A nanobody against an MpsC domain protein

The starting design is a nanobody that lies across the strands of a Na+-translocating membrane potential-generating system MpsC domain-containing protein from Bacillales, with its CDR3 reaching a neighbouring helix. All structures and binding outcomes here are computed by a predictive model, and none has been measured in an experiment.

Target sequence: MEKSIQSELSSYIGRLFRDNFGKGPASVYVSIKADYVVIHLRDFLAPMERVLVSKHQNLMVEETRDLLMEELLPDIKATLRVRLDTEIDELYYDWSLSNRSGIILARINANELKEEDDYPEKDNVHEPFAE

Starting nanobody: QVQLVESGGGLVQPGGSLRLSCAASGFTLSKHVMSWVRQAPGEGFEWVSSILPDGLVLDGDSAKGRFTTSRDDAKNTLYLQMSNLQPEDTGVYYCATMKAFGVGGALSSWGQGTQVTVSS

Here is the predicted structure of the unmutated complex.
């Protein structure tokens, strides 16, 4: 049975969050595509954070998570680069505290291999939209 | 101040179409990575698509071939055109900004969601 890179990355992310936030997310789902990686985190709030959210202190929780995430993202970026053998162009992340969910989106450097001379300009069909 | 408002959801039959809108205020939508995400009852979050500031659209597996994400910069509005809807597409659809690594004062905003129900 092959253990997927997605499973290995999910385990890594789970441990990283547990070790740095005191509780890991209940689940981590990793989707890897040619142009990007998406990492979904579910049910990640620690007990103390749940109390703060219930007291309408969402900004405090989010700011704390953002600060810690900015310290963790270099490790995540380096791990993705090594495991996927590719460049990671940009990293994006966000939290939905009300849904207890988080997303990390990594753009894979498109100039590394997808240059077959085609141009993806398909959004021109948005013009027919009526508002 | 910063606000995202989704609209356009509703009840449709299988095979139907809907267009979701996400009106942004308080910031320039085209300077951020914007995402559509959905959540079915009793299930986890599912990423649907993202559009980057340079216009690159990244689609999730469920969106490919059926959903089109676009942005109208003049109206500061994000769209999700959905076609051939199936019962598995039922859920609350949110639009959201994404924070960028290394950008101080990162913007984070989620809309309240719009319900899409596909049922015969």
């Amino acid at each position: 049975m092959e253990k997927s890179i997605q499973s290995e990355l999910s385990s890594y992310i789970g441990r990283l969050f547990r070790d740095n936030f005191g509780k890991g997310p209940a689940s981590v789902y990793v989707s890897i595509k040619a142009d990007y990686v998406v990492i979904h985190l579910r049910d990640f709030l620690a007990p103390m954070e749940r109390v703060l959210v219930s007291k309408h202190q969402n900004l405090m929780v989010e700011e704390t998570r953002d600060l810690l995430m900015e310290e963790l993202l270099p490790d995540i970026k380096a791990t993705l680069r090594v495991r996927l053998d590719t460049e990671i162009d940009e990293l994006y992340y966000d939290w939905s505290l009300s849904n207890r969910s988080g997303i990390i989106l990594a753009r894979i450097n498109a100039n590394e291999l997808k240059e077959e001379d085609d141009y993806p300009e398909k959004d021109n069909v948005h013009e027919p939209f009526a508002e | 101040q910063v606000q995202l408002v989704e609209s356009g959801g509703g009840l449709v039959q299988p095979g139907g179409s809907l267009r979701l809108s996400c009106a942004a205020s308080g910031f320039t939508l085209s300077k951020h990575v914007m995402s559509w995400v959905r959540q079915a009852p009793g299930e986890g979050f599912e990423w649907v698509s993202s559009i980057l500031p340079d216009g690159l659209v990244l689609d999730g597996d469920s969106a490919k071939g059926r959903f089109t994400t676009s942005r109208d910069d003049a109206k500061n509005t994000l769209y999700l055109q959905m076609s051939n809807l199936q019962p598995e597409d039922t859920g609350v659809y949110y639009c959201a900004t994404m924070k960028a690594f290394g950008v101080g004062g990162a913007l984070s905003s989620w809309g309240q969601g719009t319900q899409v129900t596909v049922s015969s």

Residues are numbered sequentially along each chain, without an antibody numbering scheme. In CDR3, Met98 rests on the target's Tyr92, Tyr93, Ile103 and Leu105, Lys99 forms salt bridges with its Glu62, Asp66 and Asp94, and Phe101 lies against its Glu70, Leu73, Pro74 and Leu91. CDR2 meets the target's Tyr36 and Arg107, while framework residues Phe45, Trp47 and Trp110 cover more of the strands. Each new design makes its replacements in the running best, initially this one, and is compared with it.

With D54Q and M98V, the nanobody is predicted to bind far worse, and no reliable pose emerges. Glutamine lacks the charge that paired CDR2's Asp54 with the target's Arg107, and valine may be too short to cover the hydrophobic patch under Met98. Either could be responsible.

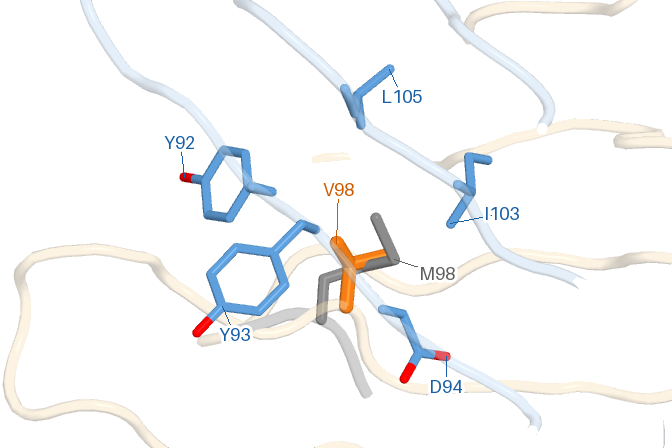
M98V is shown near the target's Tyr92, Ile103 and Leu105, with the old side chain gray, the new one orange and target residues blue. In every panel, a dashed line is a polar contact in that particular model; the text counts only contacts that most of the models share.

M98W with G104S is predicted to diminish binding, and the pose is uncertain. Gly104 in CDR3 had no lasting target contact, so suspicion falls on tryptophan, whose rigid rings may not fit where flexible methionine did.

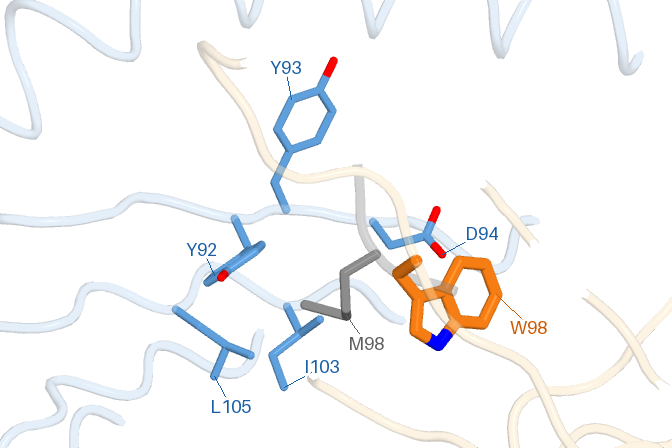
M98W is shown near the target's Tyr92, Tyr93, Ile103 and Leu105.

When S50H, L56I, M98L and G104S are combined, the modelled interface improves, and this design becomes the running best. The pose shifts. In CDR2, His50 leans on the target's Ile103, where serine had only grazed Leu105, while Ile56 loosens the contact with Arg107. Leu98 retains the target's Tyr92, Ile103 and Leu105, suggesting that a medium-sized aliphatic chain suits the patch. The binder's Ser104 has no steady partner, and no single replacement can be credited.

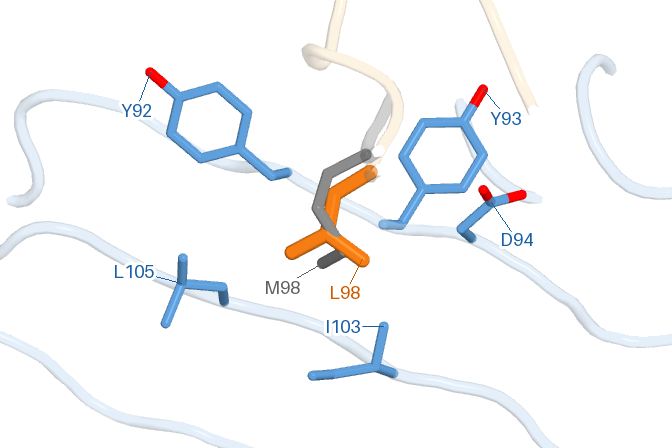
M98L is shown near the target's Tyr92, Ile103 and Leu105.

D54G and S108H are predicted to diminish binding sharply, leaving no dependable pose. Glycine gives up the salt bridge to the target's Arg107, and histidine displaces a small CDR3 hydroxyl that hydrogen-bonded to its Asp94.

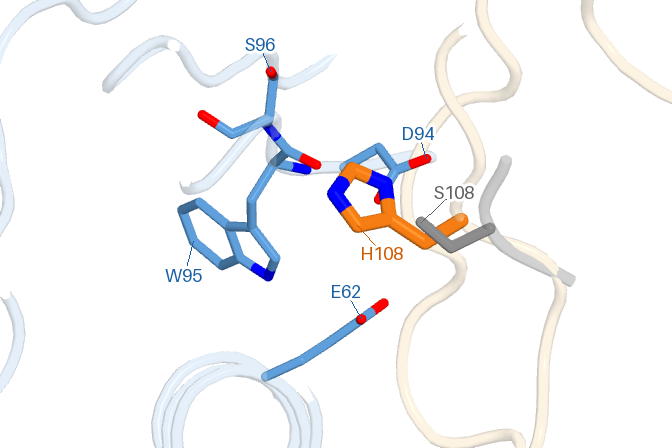
S108H, laid onto the earlier pose, is shown near the target's Glu62 and Asp94.

The modelled interface deteriorates greatly with H50M, T97Y, A100S and S109R. Without a credible pose, the cause is open. The binder loses the histidine on the target's Ile103, gains a large ring near Asp94, and turns its nonpolar contact with Tyr92 polar.

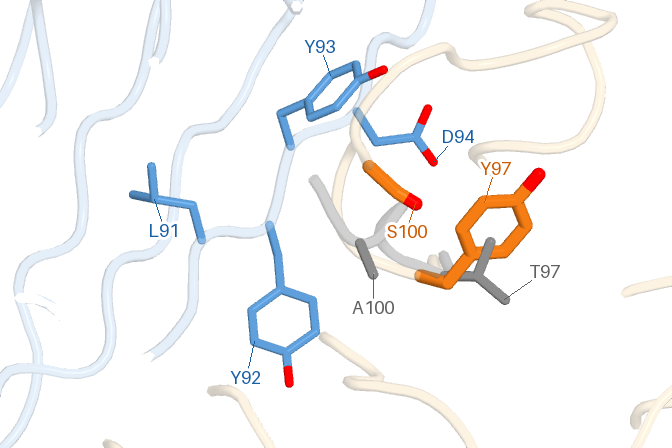
A100S and T97Y, laid onto the earlier pose, are shown near the target's Tyr92 and Asp94.

Exchanging two CDR2 neighbours, L58D and D59L, gives a design predicted to bind worse. In a shifted pose, Asp58 still touches the target's Tyr36, and position 59 still has no steady partner. A carboxylate is probably a poorer match than leucine for that aromatic ring.

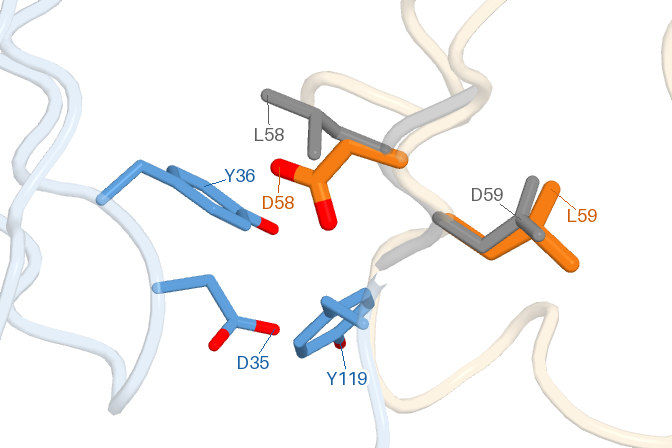
L58D and D59L are shown near the target's Asp35 and Tyr36, with the old binder laid onto the new pose.

T97H with S108R is predicted to bind much worse, with no settled pose. Both positions adjoin the target's Asp94. Although arginine could in principle pair with it, two larger side chains may crowd a site that threonine and serine fitted.

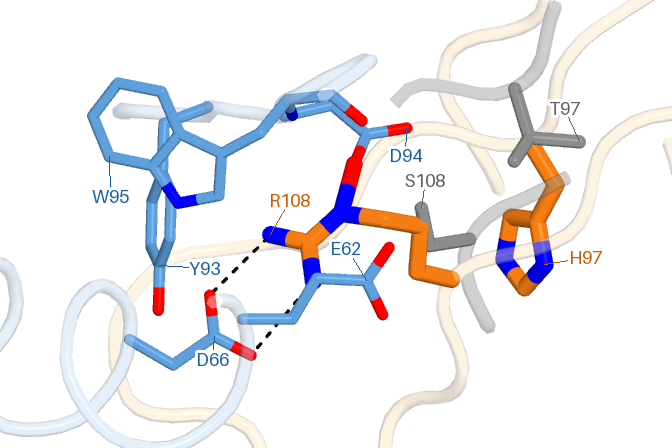
S108R and T97H are shown near the target's Glu62, Asp66 and Asp94.

With I56L and L98I, the modelled interface deteriorates and the pose moves. The binder's residue 56 only brushes the target's Arg107 either way. Ile98 picks up the target's Tyr93 and Asp94 but loses Leu105, so branching near the backbone may draw it off part of the hydrophobic patch.

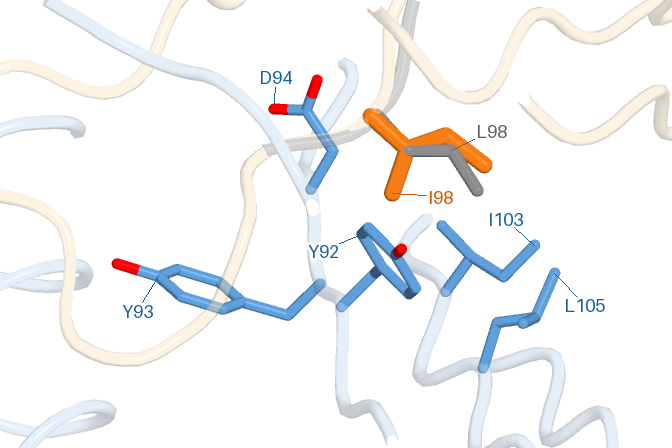
L98I is shown near the target's Tyr92, Tyr93, Asp94 and Leu105.

Together, V33L, D59E, F101L and S108A are predicted to diminish binding greatly, and the model cannot place the nanobody reliably. The binder gives up both the ring lying on the target's Leu73 and Pro74 and the hydroxyl bonded to its Asp94, though the cost of each is unknown.

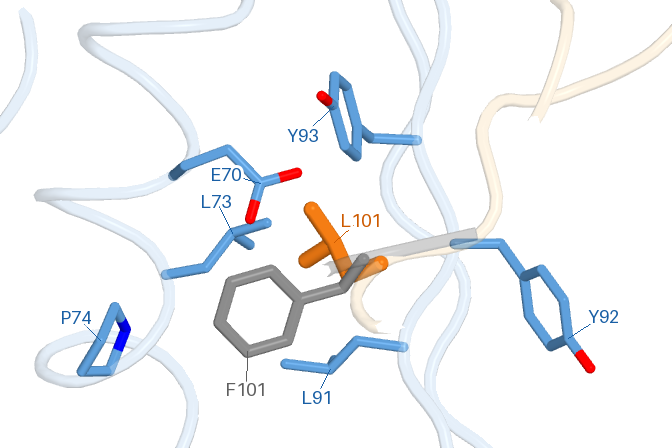
F101L, laid onto the earlier pose, is shown near the target's Leu73, Pro74 and Leu91.

L52P and A100V are predicted to boost binding, and both are carried forward. As the pose shifts, Pro52 settles on the target's Tyr36, whereas leucine had contacted Arg107. The binder's Asp54 now touches and hydrogen-bonds to Tyr36, and its His50 bonds to the target's His40. Val100 stays on the target's Tyr92 with more nonpolar surface than alanine. Proline may steady CDR2, but the effects of the two replacements cannot be separated.

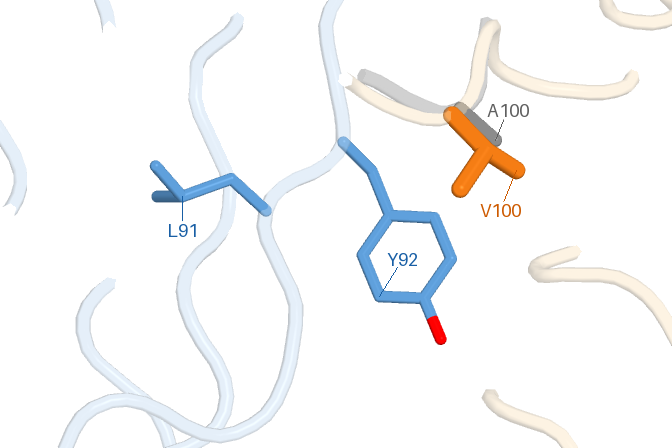
A100V is shown near the target's Leu91 and Tyr92.

P52L with D59N is predicted to bind far worse. Leu52 touches the target's Tyr36 and Leu105, and the binder's Asp54 regains its salt bridge with Arg107. However, Asp54 stops packing on Tyr36, framework Trp110 loses its bond to the target's Asp94, and Asn59 drops a faint contact with Lys33. Restoring the salt bridge is evidently not enough.

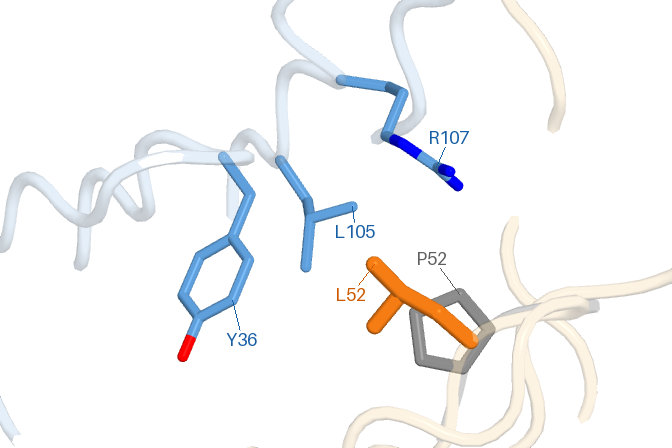
P52L is shown near the target's Tyr36, Leu105 and Arg107.

The modelled interface improves with V57I and L107S, making this the running best. Val57 in CDR2 scarcely reached the target's Lys33, but Ile57 hydrogen-bonds to it through the backbone, and neighbouring Ile56 gains contact with Tyr36. This suggests a better-seated loop. The binder's residue 107 has no steady target contact before or after, so contacts cannot explain any part it plays.

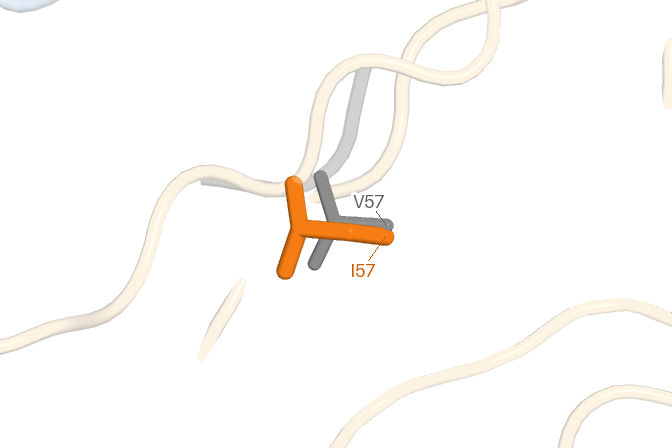
V57I is shown, with no target residue close enough to be drawn.

P52A and L98I are predicted to diminish binding substantially. Ala52 remains on the target's Tyr36, but Ile98 again loses Leu105. The binder's Asp54 also approaches the like-charged Asp35 of the target, and its Trp110 lets go of Asp94. Leucine's shape and proline's rigidity may both matter.

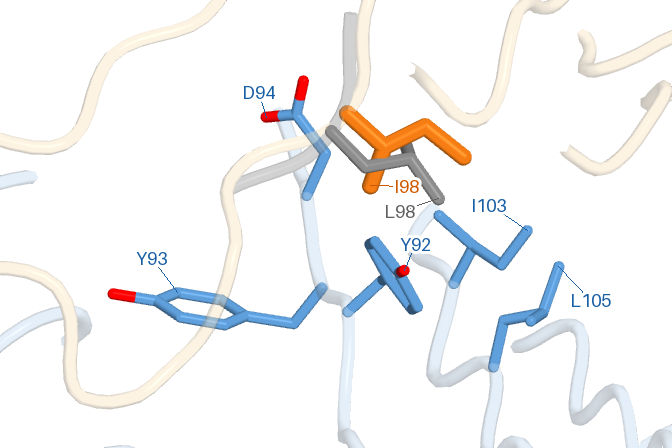
L98I is shown near the target's Tyr92, Ile103 and Leu105.

A design carrying V33I, D54N, T97I and S108T is predicted to bind much worse and has no trustworthy pose. The changes are chemically modest, yet they alter the binder's contacts with the target's Tyr92, Tyr36 and Asp94 all at once, perhaps in places with little spare room.

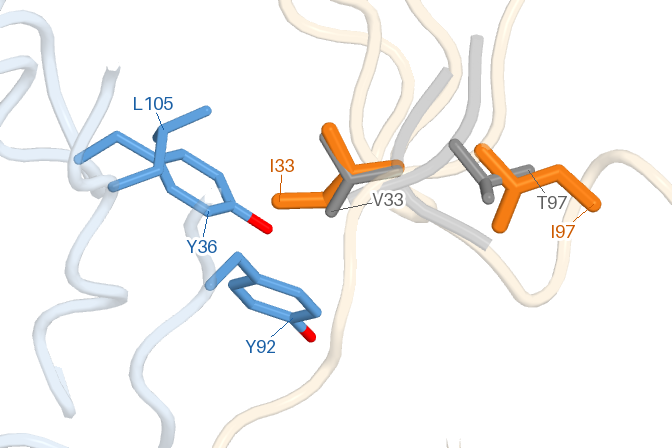
V33I and T97I are shown near the target's Tyr36, Tyr92 and Leu105.

With L58Q and K99M, the modelled interface deteriorates severely, and no clear pose remains. Leu58 lay among the target's Lys33, Tyr36, Val38 and Leu105, a largely nonpolar setting for glutamine. Methionine approximates the length of Lys99 but cannot form its salt bridges with the target's Asp66 and Asp94.

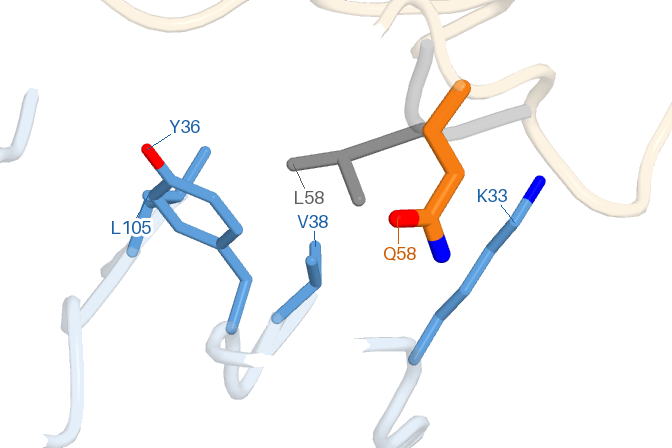
L58Q, laid onto the earlier pose, is shown near the target's Lys33, Tyr36, Val38 and Leu105.

L58M with F101S is predicted to bind far worse. In a shifted pose, Met58 loses the target's Val38. Ser101 keeps the backbone pairing with the target's Leu91 and adds a hydrogen bond there, but loses Pro74 and Tyr93. New polar contacts, including the binder's Lys99 with the target's Glu62, apparently cannot make up for the lost packing.

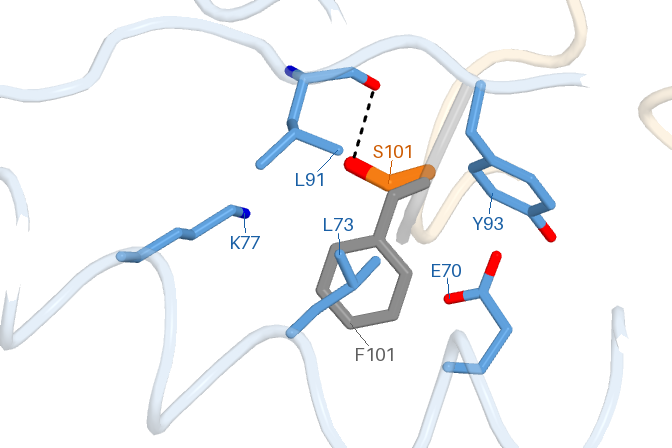
F101S is shown near the target's Leu73, Leu91 and Tyr93, with the old binder laid onto the new pose.

V33L and S108H are predicted to diminish binding. Leu33 in CDR1 reaches the target's Leu105 as well as Tyr92, but His108 loses serine's hydrogen bond to Asp94. The bonds from the binder's His50 and Ile57 to the target's His40 and Lys33 also disappear, so the added bulk may unsettle CDR2.

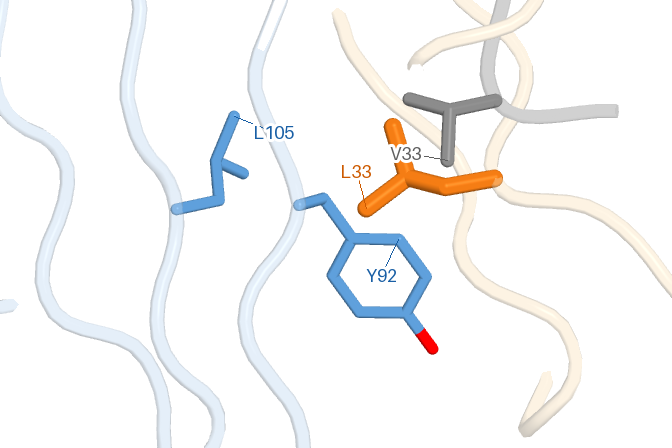
V33L is shown near the target's Tyr92 and Leu105.

The modelled interface deteriorates markedly with L58F and L98D, and no convincing pose is found. Asp98 would put a charge against the target's Ile103 and Leu105, where burial is likely to be costly, and Phe58 may be too large for the space beside its Tyr36 and Val38.

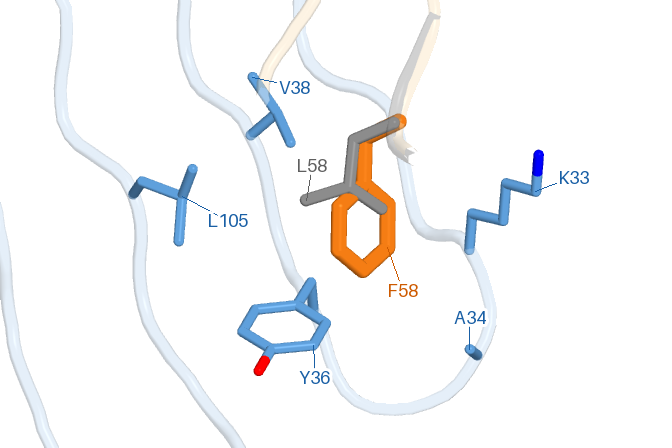
L58F, laid onto the earlier pose, is shown near the target's Tyr36, Val38 and Leu105.

The best design overall carries S50H, L52P, L56I, V57I, M98L, A100V, G104S and L107S. It is predicted to bind far better than the start, with moderate confidence in the modelled interface.

Final nanobody: QVQLVESGGGLVQPGGSLRLSCAASGFTLSKHVMSWVRQAPGEGFEWVSHIPPDGIILDGDSAKGRFTTSRDDAKNTLYLQMSNLQPEDTGVYYCATLKVFGVSGASSSWGQGTQVTVSS

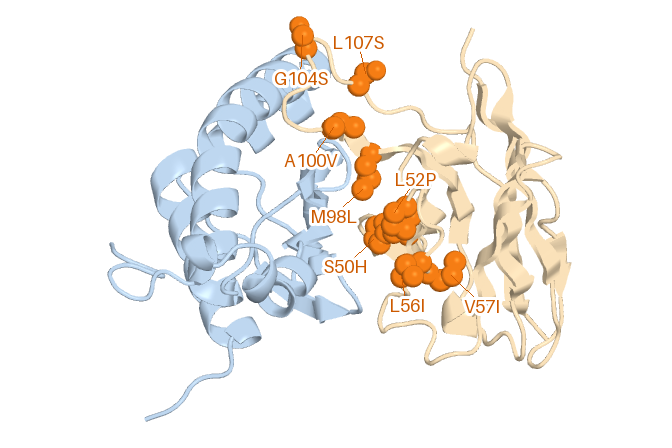
The whole final complex is shown with the target pale blue, the binder pale orange and side chains that differ from the start as orange spheres.

The predictions favor a binder that covers the target's hydrophobic strand surface with closely fitting side chains, although replacements came in groups and individual preferences remain inferences. In CDR3, they favor leucine at 98 on the target's Tyr92, Ile103 and Leu105, valine at 100 on Tyr92, and an aromatic ring at 101 against Leu73, Pro74 and Tyr93. The target's acidic Asp66 and Asp94 suit a positive charge at binder position 99, with Ser108 and Trp110 also bonding to Asp94. In CDR2, the favored arrangement gathers Pro52, Asp54, Ile56 and Leu58 around the target's Tyr36, with His50 bonded to its His40 and the Ile57 backbone to its Lys33. The predictions weigh against charged or polar side chains at binder positions 58 and 98, branching near the backbone or a bulky ring at 98, extra bulk at 33, 97 and 108, and loss of the charge at 99 or the ring at 101.